User: The target is a heme-degrading monooxygenase from Bacillales: MIIVNNITKIKKGEGYKLVERFDKTGKIESMEGFLGLEVMITDKLRDYDEVTISTRWDSQESFNNWKNSDAFKQAHSHKGGRPDYIISNKIAFYQVKVTRQPIATIV

The starting nanobody, numbered sequentially along its chain, is: QLQLVESGGGLVQAGGSLRLSCTASGSVRLMGWFRQGPGKEREFVAVILWRSGSTYYVDSVKGRFTISRDNAKNTLYLQMNSLKSEDTAVYYCAALVSSNDEWDYWGKGTRVTVSS

Folding the sequences together gives this model.
């Protein structure tokens, strides 16, 4: 299992715009090996907002298939290029080595 | 031809409270509150995400204002507590419908005056 985080720096006070883009089901949910997506805002920043799109995949191959898909192209197609509120981003890749679950709760 | 109708503005003493309402005539992607003070540009105040219910506020109103929604009534609310003279403005309800992240629809506004 892997996690891919797209960590995006955004103009102060405008981070909700990126979060809202993910407040819906998209084509990524239908991709083979997709395990989930979270959108996170970093707390306690002063000079900018930071929003992270975190995706989980069963394998690197599953993520590569998504990145090379028409669904990915369509999801990242934007008239006029990058939205004005985005300052920069970086992508971090994680291999999940250990997972623990709650004993009494099933979601 | 989406219509947004605000209500609840008025004159209030500093430290007082008001509750603004905005009713939308149709489906919207996102609704929020903006305000324009005397001689100032229109500024973002608060937004609530339609599906998740996540809320966002401008720093100057955090802890004093609460945005909420009634999905059954298609109505947006702004509870304004501990009002200050700098909160004096025309408050606008806005809606986002298009995919271009622009606020496409605006109400006529409701005036809030905070007296000392």
């Amino acid at each position: 299992m892997i996690i891919v985080n797209n960590i995006t720096k955004i103009k102060k006070g405008e981070g909700y715009k990126l979060v809202e883009r993910f407040d819906k089901t998209g084509k990524i949910e239908s991709m083979e090996g997709f395990l989930g997506l979270e959108v996170m805002i970093t707390d306690k920043l002063r000079d900018y907002d930071e929003v992270t799109i975190s995706t989980r995949w069963d394998s690197q191959e599953s993520f590569n298939n998504w990145k090379n898909s028409d669904a990915f192209k369509q999801a990242h197609s934007h008239k006029g290029g990058r939205p004005d509120y985005i300052i920069s981003n970086k992508i971090a890749f994680y291999q999940v080595k250990v997972t623990r679950q709650p004993i009494a709760t099933i979601v | 031809q989406l219509q947004l109708v605000e209500s609840g503005g008025g004159l209030v003493q500093a430290g007082g409270s008001l509750r603004l309402s905005c009713t939308a005539s149709g489906s919207v992607r996102l609704m929020g509150w903006f305000r324009q003070g005397p001689g100032k540009e229109r500024e973002f105040v608060a937004v609530i995400l339609w599906r998740s219910g996540s809320t966002y506020y401008v720093d100057s109103v955090k802890g004093r204002f609460t945005i909420s929604r009634d999905n059954a009534k298609n109505t947006l609310y702004l509870q304004m507590n501990s009002l200050k003279s700098e909160d004096t403005a025309v408050y606008y309800c806005a809606a986002l419908v298009s995919s271009n992240d622009e606020w496409d629809y605006w109400g006529k506004g409701t005036r809030v005056t905070v007296s000392s």

Reply: All structures and binding outcomes here are computed predictions, not measurements.

User: Does swapping L to T at both binder positions 30 and 49 strengthen its hold on the target?

Reply: No, predicted binding gets far weaker. L30 in CDR1 rests against the target's E20, and L49 in CDR2 covers the target's V19, E20 and D23. With smaller, more polar threonines, the binder has no reliable placement, perhaps because it loses that packing.

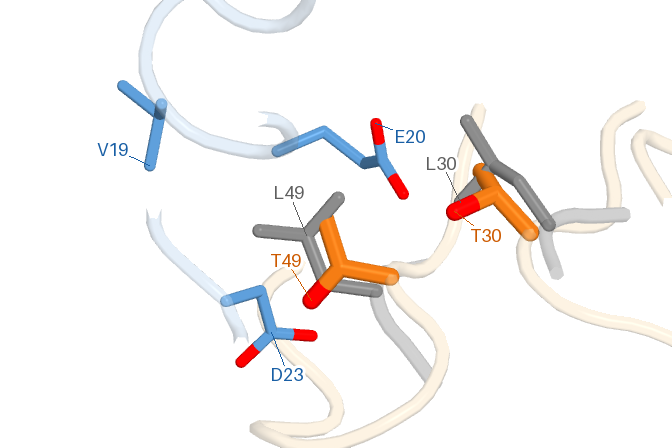
L to T at positions 30 and 49, overlaid on the earlier pose, with old side chains gray, new ones orange and target V19, E20 and D23 blue. These views use one predicted model apiece and draw its polar contacts as dashes; the text goes by what most predictions agree on, which may be fewer bonds.

User: With N to D at position 100, is binding tightened or loosened?

Reply: Seemingly neither, in the prediction. N100 in CDR3 has no steady partner, and aspartate only grazes the target's R21. The binder's D101 no longer sits near the like-charged target E20, but no benefit shows.

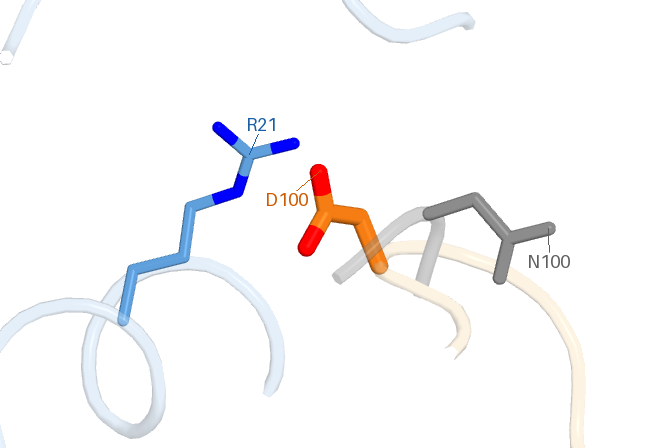
N to D at position 100, with target R21.

User: Is S to T at position 98 harmful or helpful to the complex?

Reply: It is predicted to be roughly neutral. Neither side chain makes lasting contact with the target from this CDR3 position.

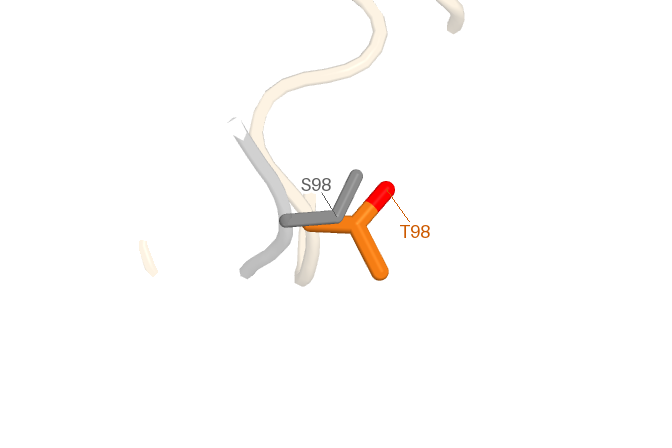
S to T at position 98, with no target residue close enough to draw.

User: After L to N at position 49 and D to N at position 101, does the nanobody bind more or less avidly?

Reply: Far less avidly, by prediction. The swaps remove the leucine's nonpolar surface and the charge of D101, which pairs with the target's R21 and hydrogen-bonds to its Y85. No convincing complex emerges, and either swap could be responsible.

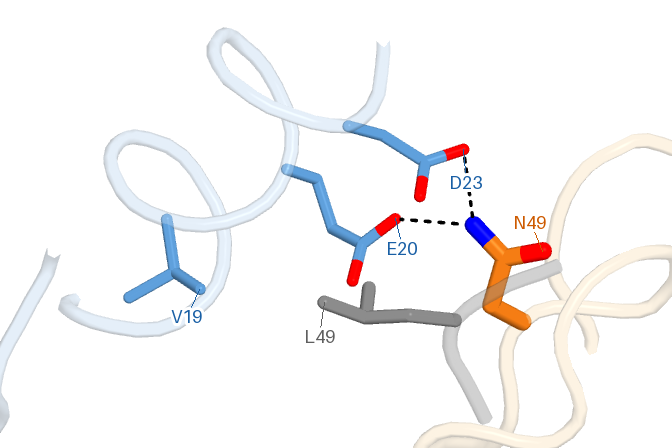
L to N at position 49, with target V19, E20 and D23.

User: Do S to D at position 52 and D to E at position 101 strengthen the hold?

Reply: No, modelled binding gets far weaker. S52 in CDR2 hydrogen-bonds to the target's D23, which might repel an aspartate, while a longer side chain at 101 might disturb the pairing with target R21. The new contacts are too uncertain to settle this.

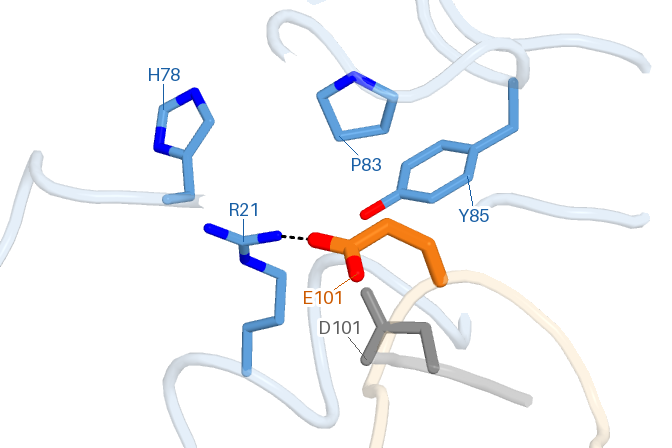
D to E at position 101, with target R21, H78, P83 and Y85.

User: With S to D at position 99 and W to P at position 103, is binding tightened or loosened?

Reply: Tightened, the prediction suggests, and this design becomes the running best. Position 99 only brushes the target's R21 before and after, and proline gives up tryptophan's contact with target Y16. However, the binder's E102 gains a salt bridge to target K17, albeit near the like-charged target E14, and its D101 is no longer close to target E20. CDR3 may settle differently, though neither swap can be credited alone.

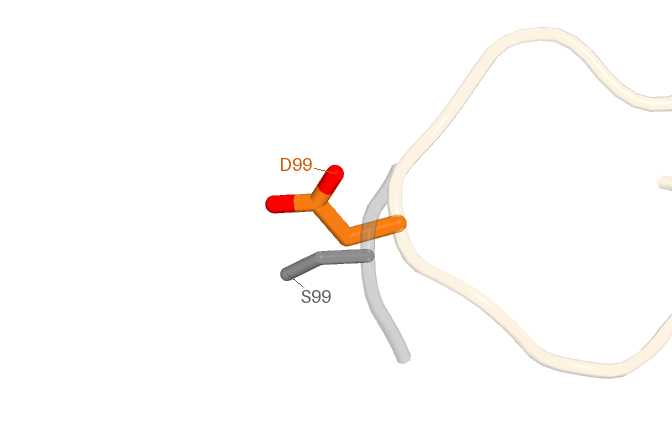
S to D at position 99, with no target residue close enough to draw.

User: On that design, are R to Y at position 29 and L to V at position 96 harmful or helpful?

Reply: Very harmful, as modelled. R29 in CDR1 and L96 in CDR3 both lie against the target's E20, and R29 forms a salt bridge with it. Tyrosine cannot supply that charge and valine has less reach, which may explain why the binder finds no dependable position.

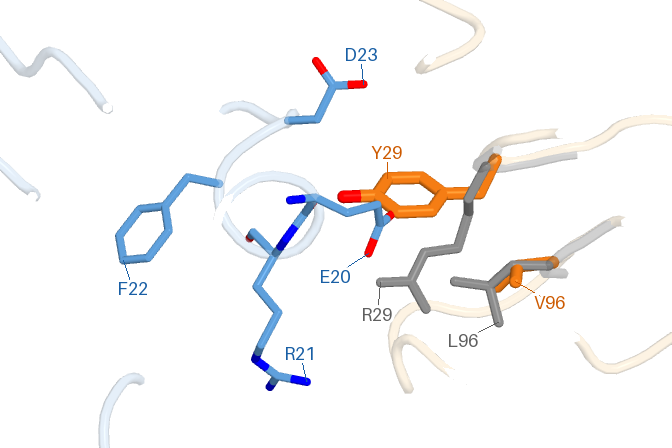
R to Y at position 29 and L to V at position 96, overlaid on the earlier pose, with target E20, R21, F22 and D23.

User: After L to K at position 96, is binding more or less avid?

Reply: Apparently neither; predicted binding looks unchanged. Lysine keeps the contact with target E20 and adds a salt bridge, but the cost of shedding water may cancel the gain. The running best keeps leucine.

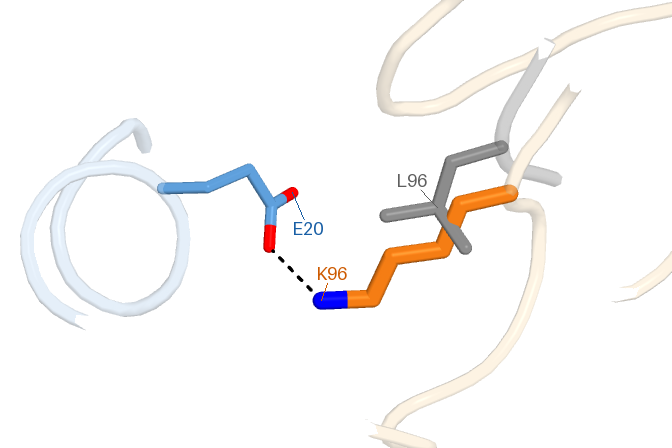
L to K at position 96, with target E20.

User: Do V to A at position 47 and R to Y at position 51 strengthen the hold?

Reply: No, it is expected to weaken greatly. Framework residue V47 touches the target's Y16, while R51 in CDR2 lies along target D23 and K24, with a backbone hydrogen bond to D23 and another bond to target T25. Both patches plausibly suffer, but the design cannot be placed with confidence.

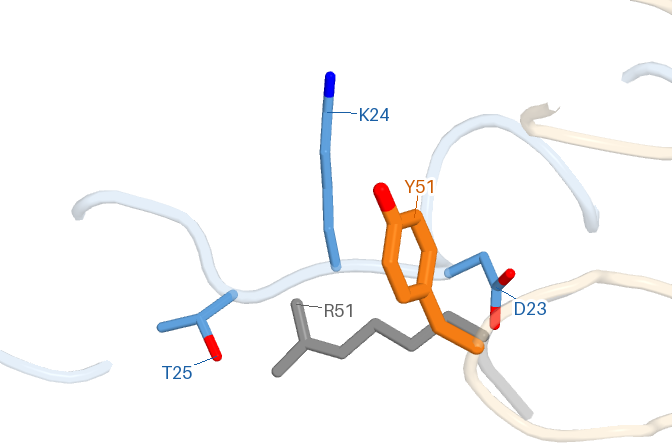
R to Y at position 51, with target D23, K24 and T25.

User: With Y to F at position 56, is binding tightened or loosened?

Reply: Tightened, by the look of the prediction, so the swap joins the running best. Just past CDR2, either ring nestles against the target's Y16, V19 and I41. The unchanged contacts don't explain the gain, though this largely nonpolar patch may prefer a ring without a hydroxyl.

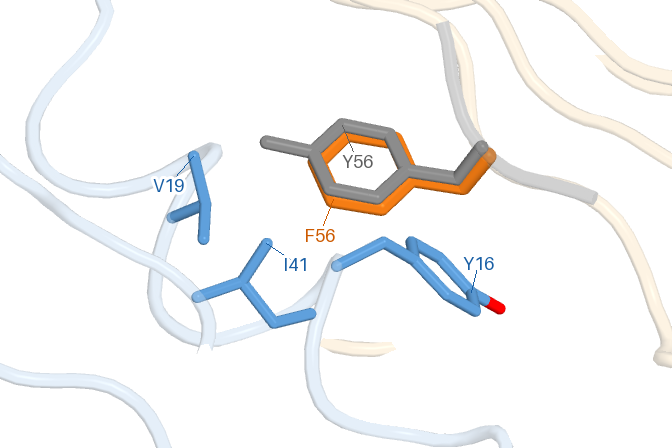
Y to F at position 56, with target Y16, V19 and I41.

User: Are L to V at position 30 and L to N at position 49 harmful or helpful?

Reply: Very harmful to the computed complex. In the running best, L30 touches target Y16 and E20, and L49 still spans target V19, E20 and D23. Shortening one and making the other polar leaves no credible binding arrangement, possibly through lost packing.

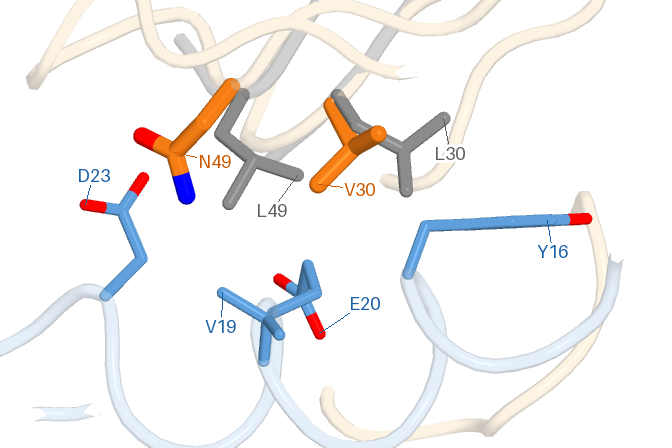
L to V at position 30 and L to N at position 49, overlaid on the earlier pose, with target Y16, V19, E20 and D23.

User: After F to Y at position 56 and S to T at position 98, is binding more or less avid?

Reply: Far less avid, the prediction suggests. Tyrosine meets the same target Y16, V19 and I41, and position 98 still has no steady partner. Given the earlier single swaps, the restored hydroxyl is the likelier cause, though the contacts don't account for so large a drop.

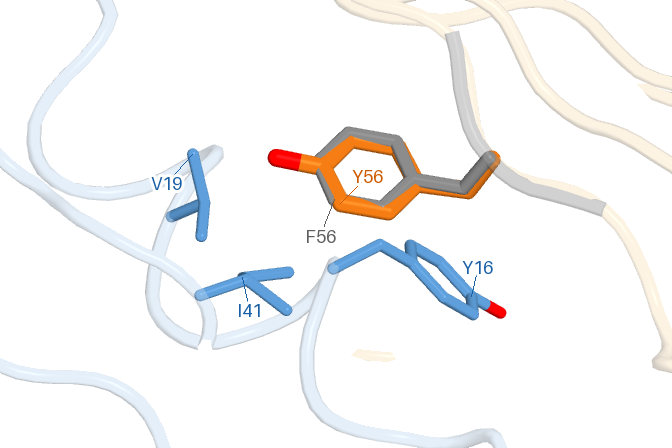
F to Y at position 56, with target Y16, V19 and I41.

User: Does R to K at position 51 strengthen the hold?

Reply: No, predicted binding stays roughly where it was, and arginine remains. Lysine keeps the packing and backbone hydrogen bond with target D23 but loses target K24 and T25, suggesting those two contacts matter less.

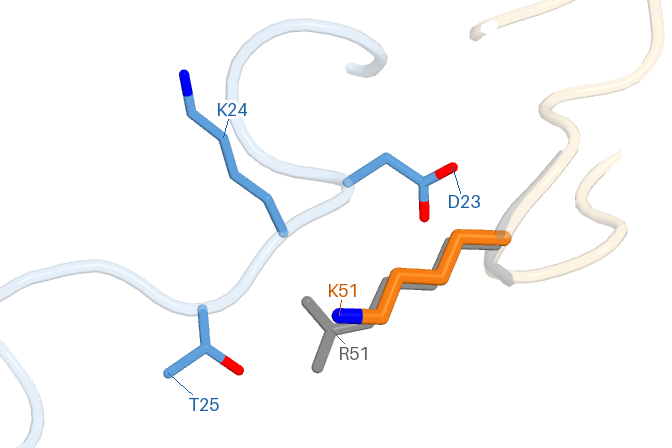
R to K at position 51, with target D23, K24 and T25.

User: With R to G at position 29 and S to R at position 52, is binding tightened or loosened?

Reply: Greatly loosened, as modelled. Glycine loses the salt bridge to target E20 and only skims the surface. R52 trades serine's hydrogen bonds to target D23 for packing and a salt bridge, and the binder's R51 gains a bond to D23's backbone, apparently without making up the loss.

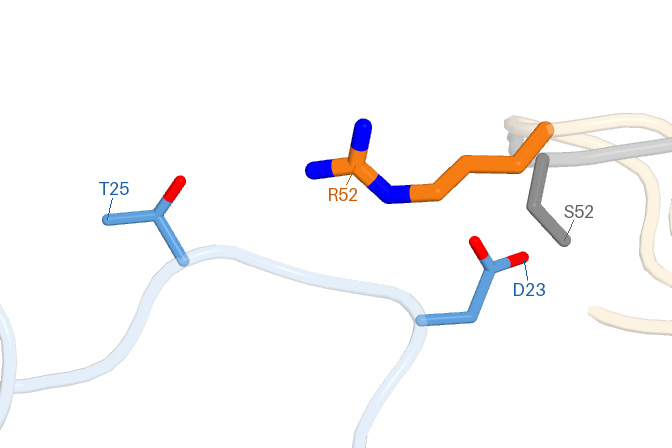
S to R at position 52, with target D23 and T25.

User: Is R to G at position 29 harmful or helpful on its own?

Reply: Very harmful, by prediction. Glycine makes only glancing contact with target E20 and D23. This swap alone is enough for a large drop, which points to arginine's packing and charge pairing with E20 as an anchor.

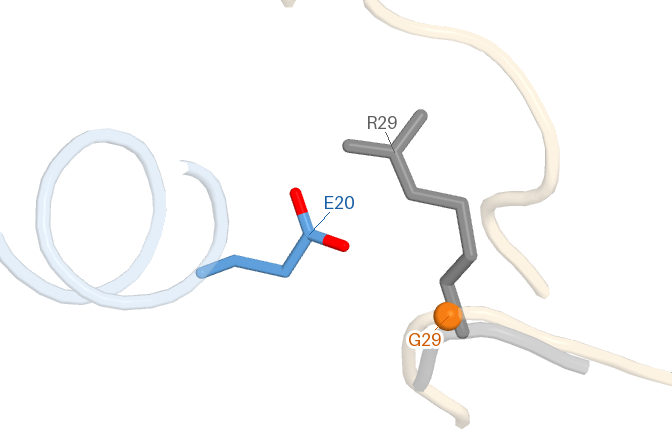
R to G at position 29, with target E20.

User: After L to N at position 49 and R to K at position 51, is binding more or less avid?

Reply: Much less avid, in the prediction, with no trustworthy fit to the target. Since lysine at 51 is tolerated alone, the likely cause is polar asparagine replacing leucine against target V19, E20 and D23.

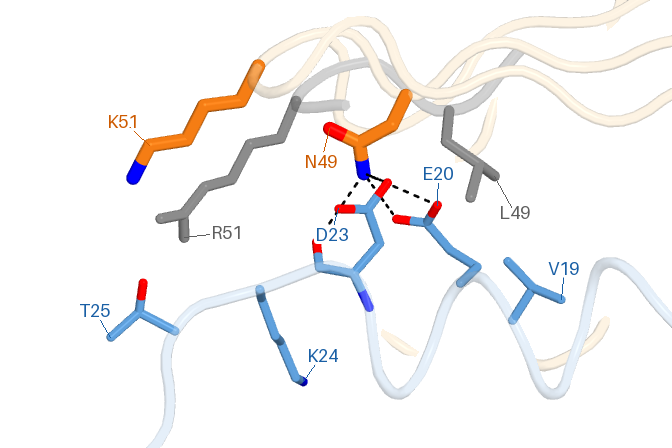
L to N at position 49 and R to K at position 51, with target V19, E20, D23, K24 and T25.

User: Do W to K at position 50 and F to Y at position 56 strengthen the hold?

Reply: No, computed binding gets weaker. Position 50 in CDR2 hardly reaches target D23 with either side chain, while tyrosine at 56 keeps target Y16 and I41 but loses V19. That fits a preference for phenylalanine, although the lysine's share is unknown.

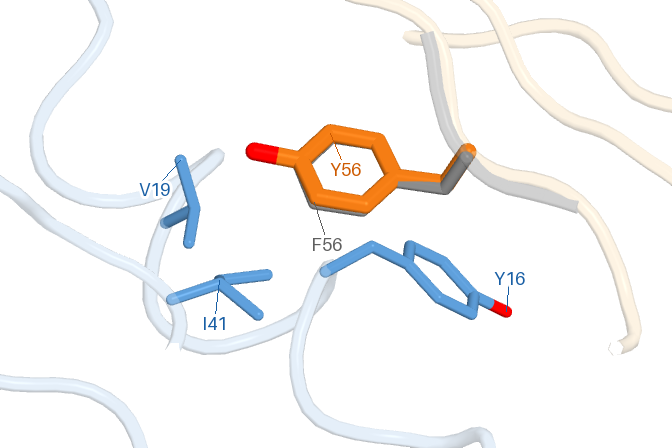
F to Y at position 56, with target Y16, V19 and I41.

User: With S to R at position 52 and E to Q at position 102, is binding tightened or loosened?

Reply: Loosened, going by the prediction. R52 keeps the backbone hydrogen bond to target D23, replaces serine's other bond with a salt bridge, and leans on target D23 and K24. Q102 sheds the repulsion from target E14 but also the salt bridge to target K17. Either that lost pairing or arginine's bulk could be the cost.

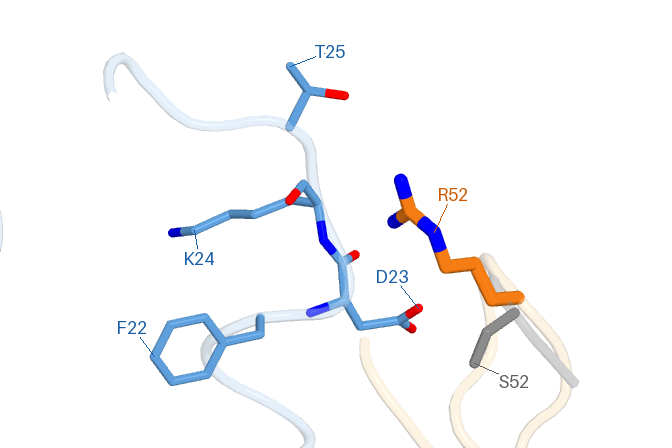
S to R at position 52, with target F22, D23, K24 and T25.

User: Which design is best overall?

Reply: The one with Y to F at position 56, S to D at position 99 and W to P at position 103. It is predicted to bind far better than the start, with moderate confidence in its interface: QLQLVESGGGLVQAGGSLRLSCTASGSVRLMGWFRQGPGKEREFVAVILWRSGSTFYVDSVKGRFTISRDNAKNTLYLQMNSLKSEDTAVYYCAALVSDNDEPDYWGKGTRVTVSS

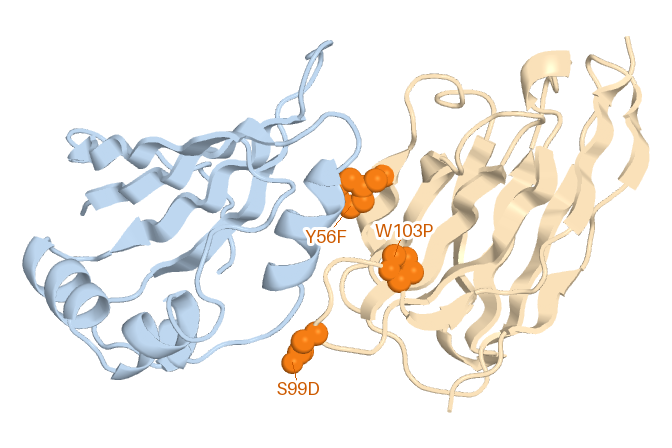
The final complex, with the target pale blue, the binder pale orange and side chains that differ from the start as orange spheres.

User: What does this target want from a binder?

Reply: The predictions favor nonpolar cover for the target helix bearing Y16, V19 and E20, supplied by the binder's L30, F44, V47, L49 and F56, with F56 also reaching target I41. Around that core, they favor arginine at 29 for target E20 and hydrogen bonds to target D23 from arginine or lysine at 51 and serine at 52. Acidic side chains at 59 and 102 pair with target K12 and K17, though neither is examined alone, and the binder's D99 and P103 are favored as a pair.

They argue against removing the arginine at 29 or restoring the hydroxyl at 56. Every design with a polar residue at 49, a smaller one at 30 or a charged one at 52 also fares worse, though always alongside another swap. An extra salt bridge, as at 96, need not improve predicted binding.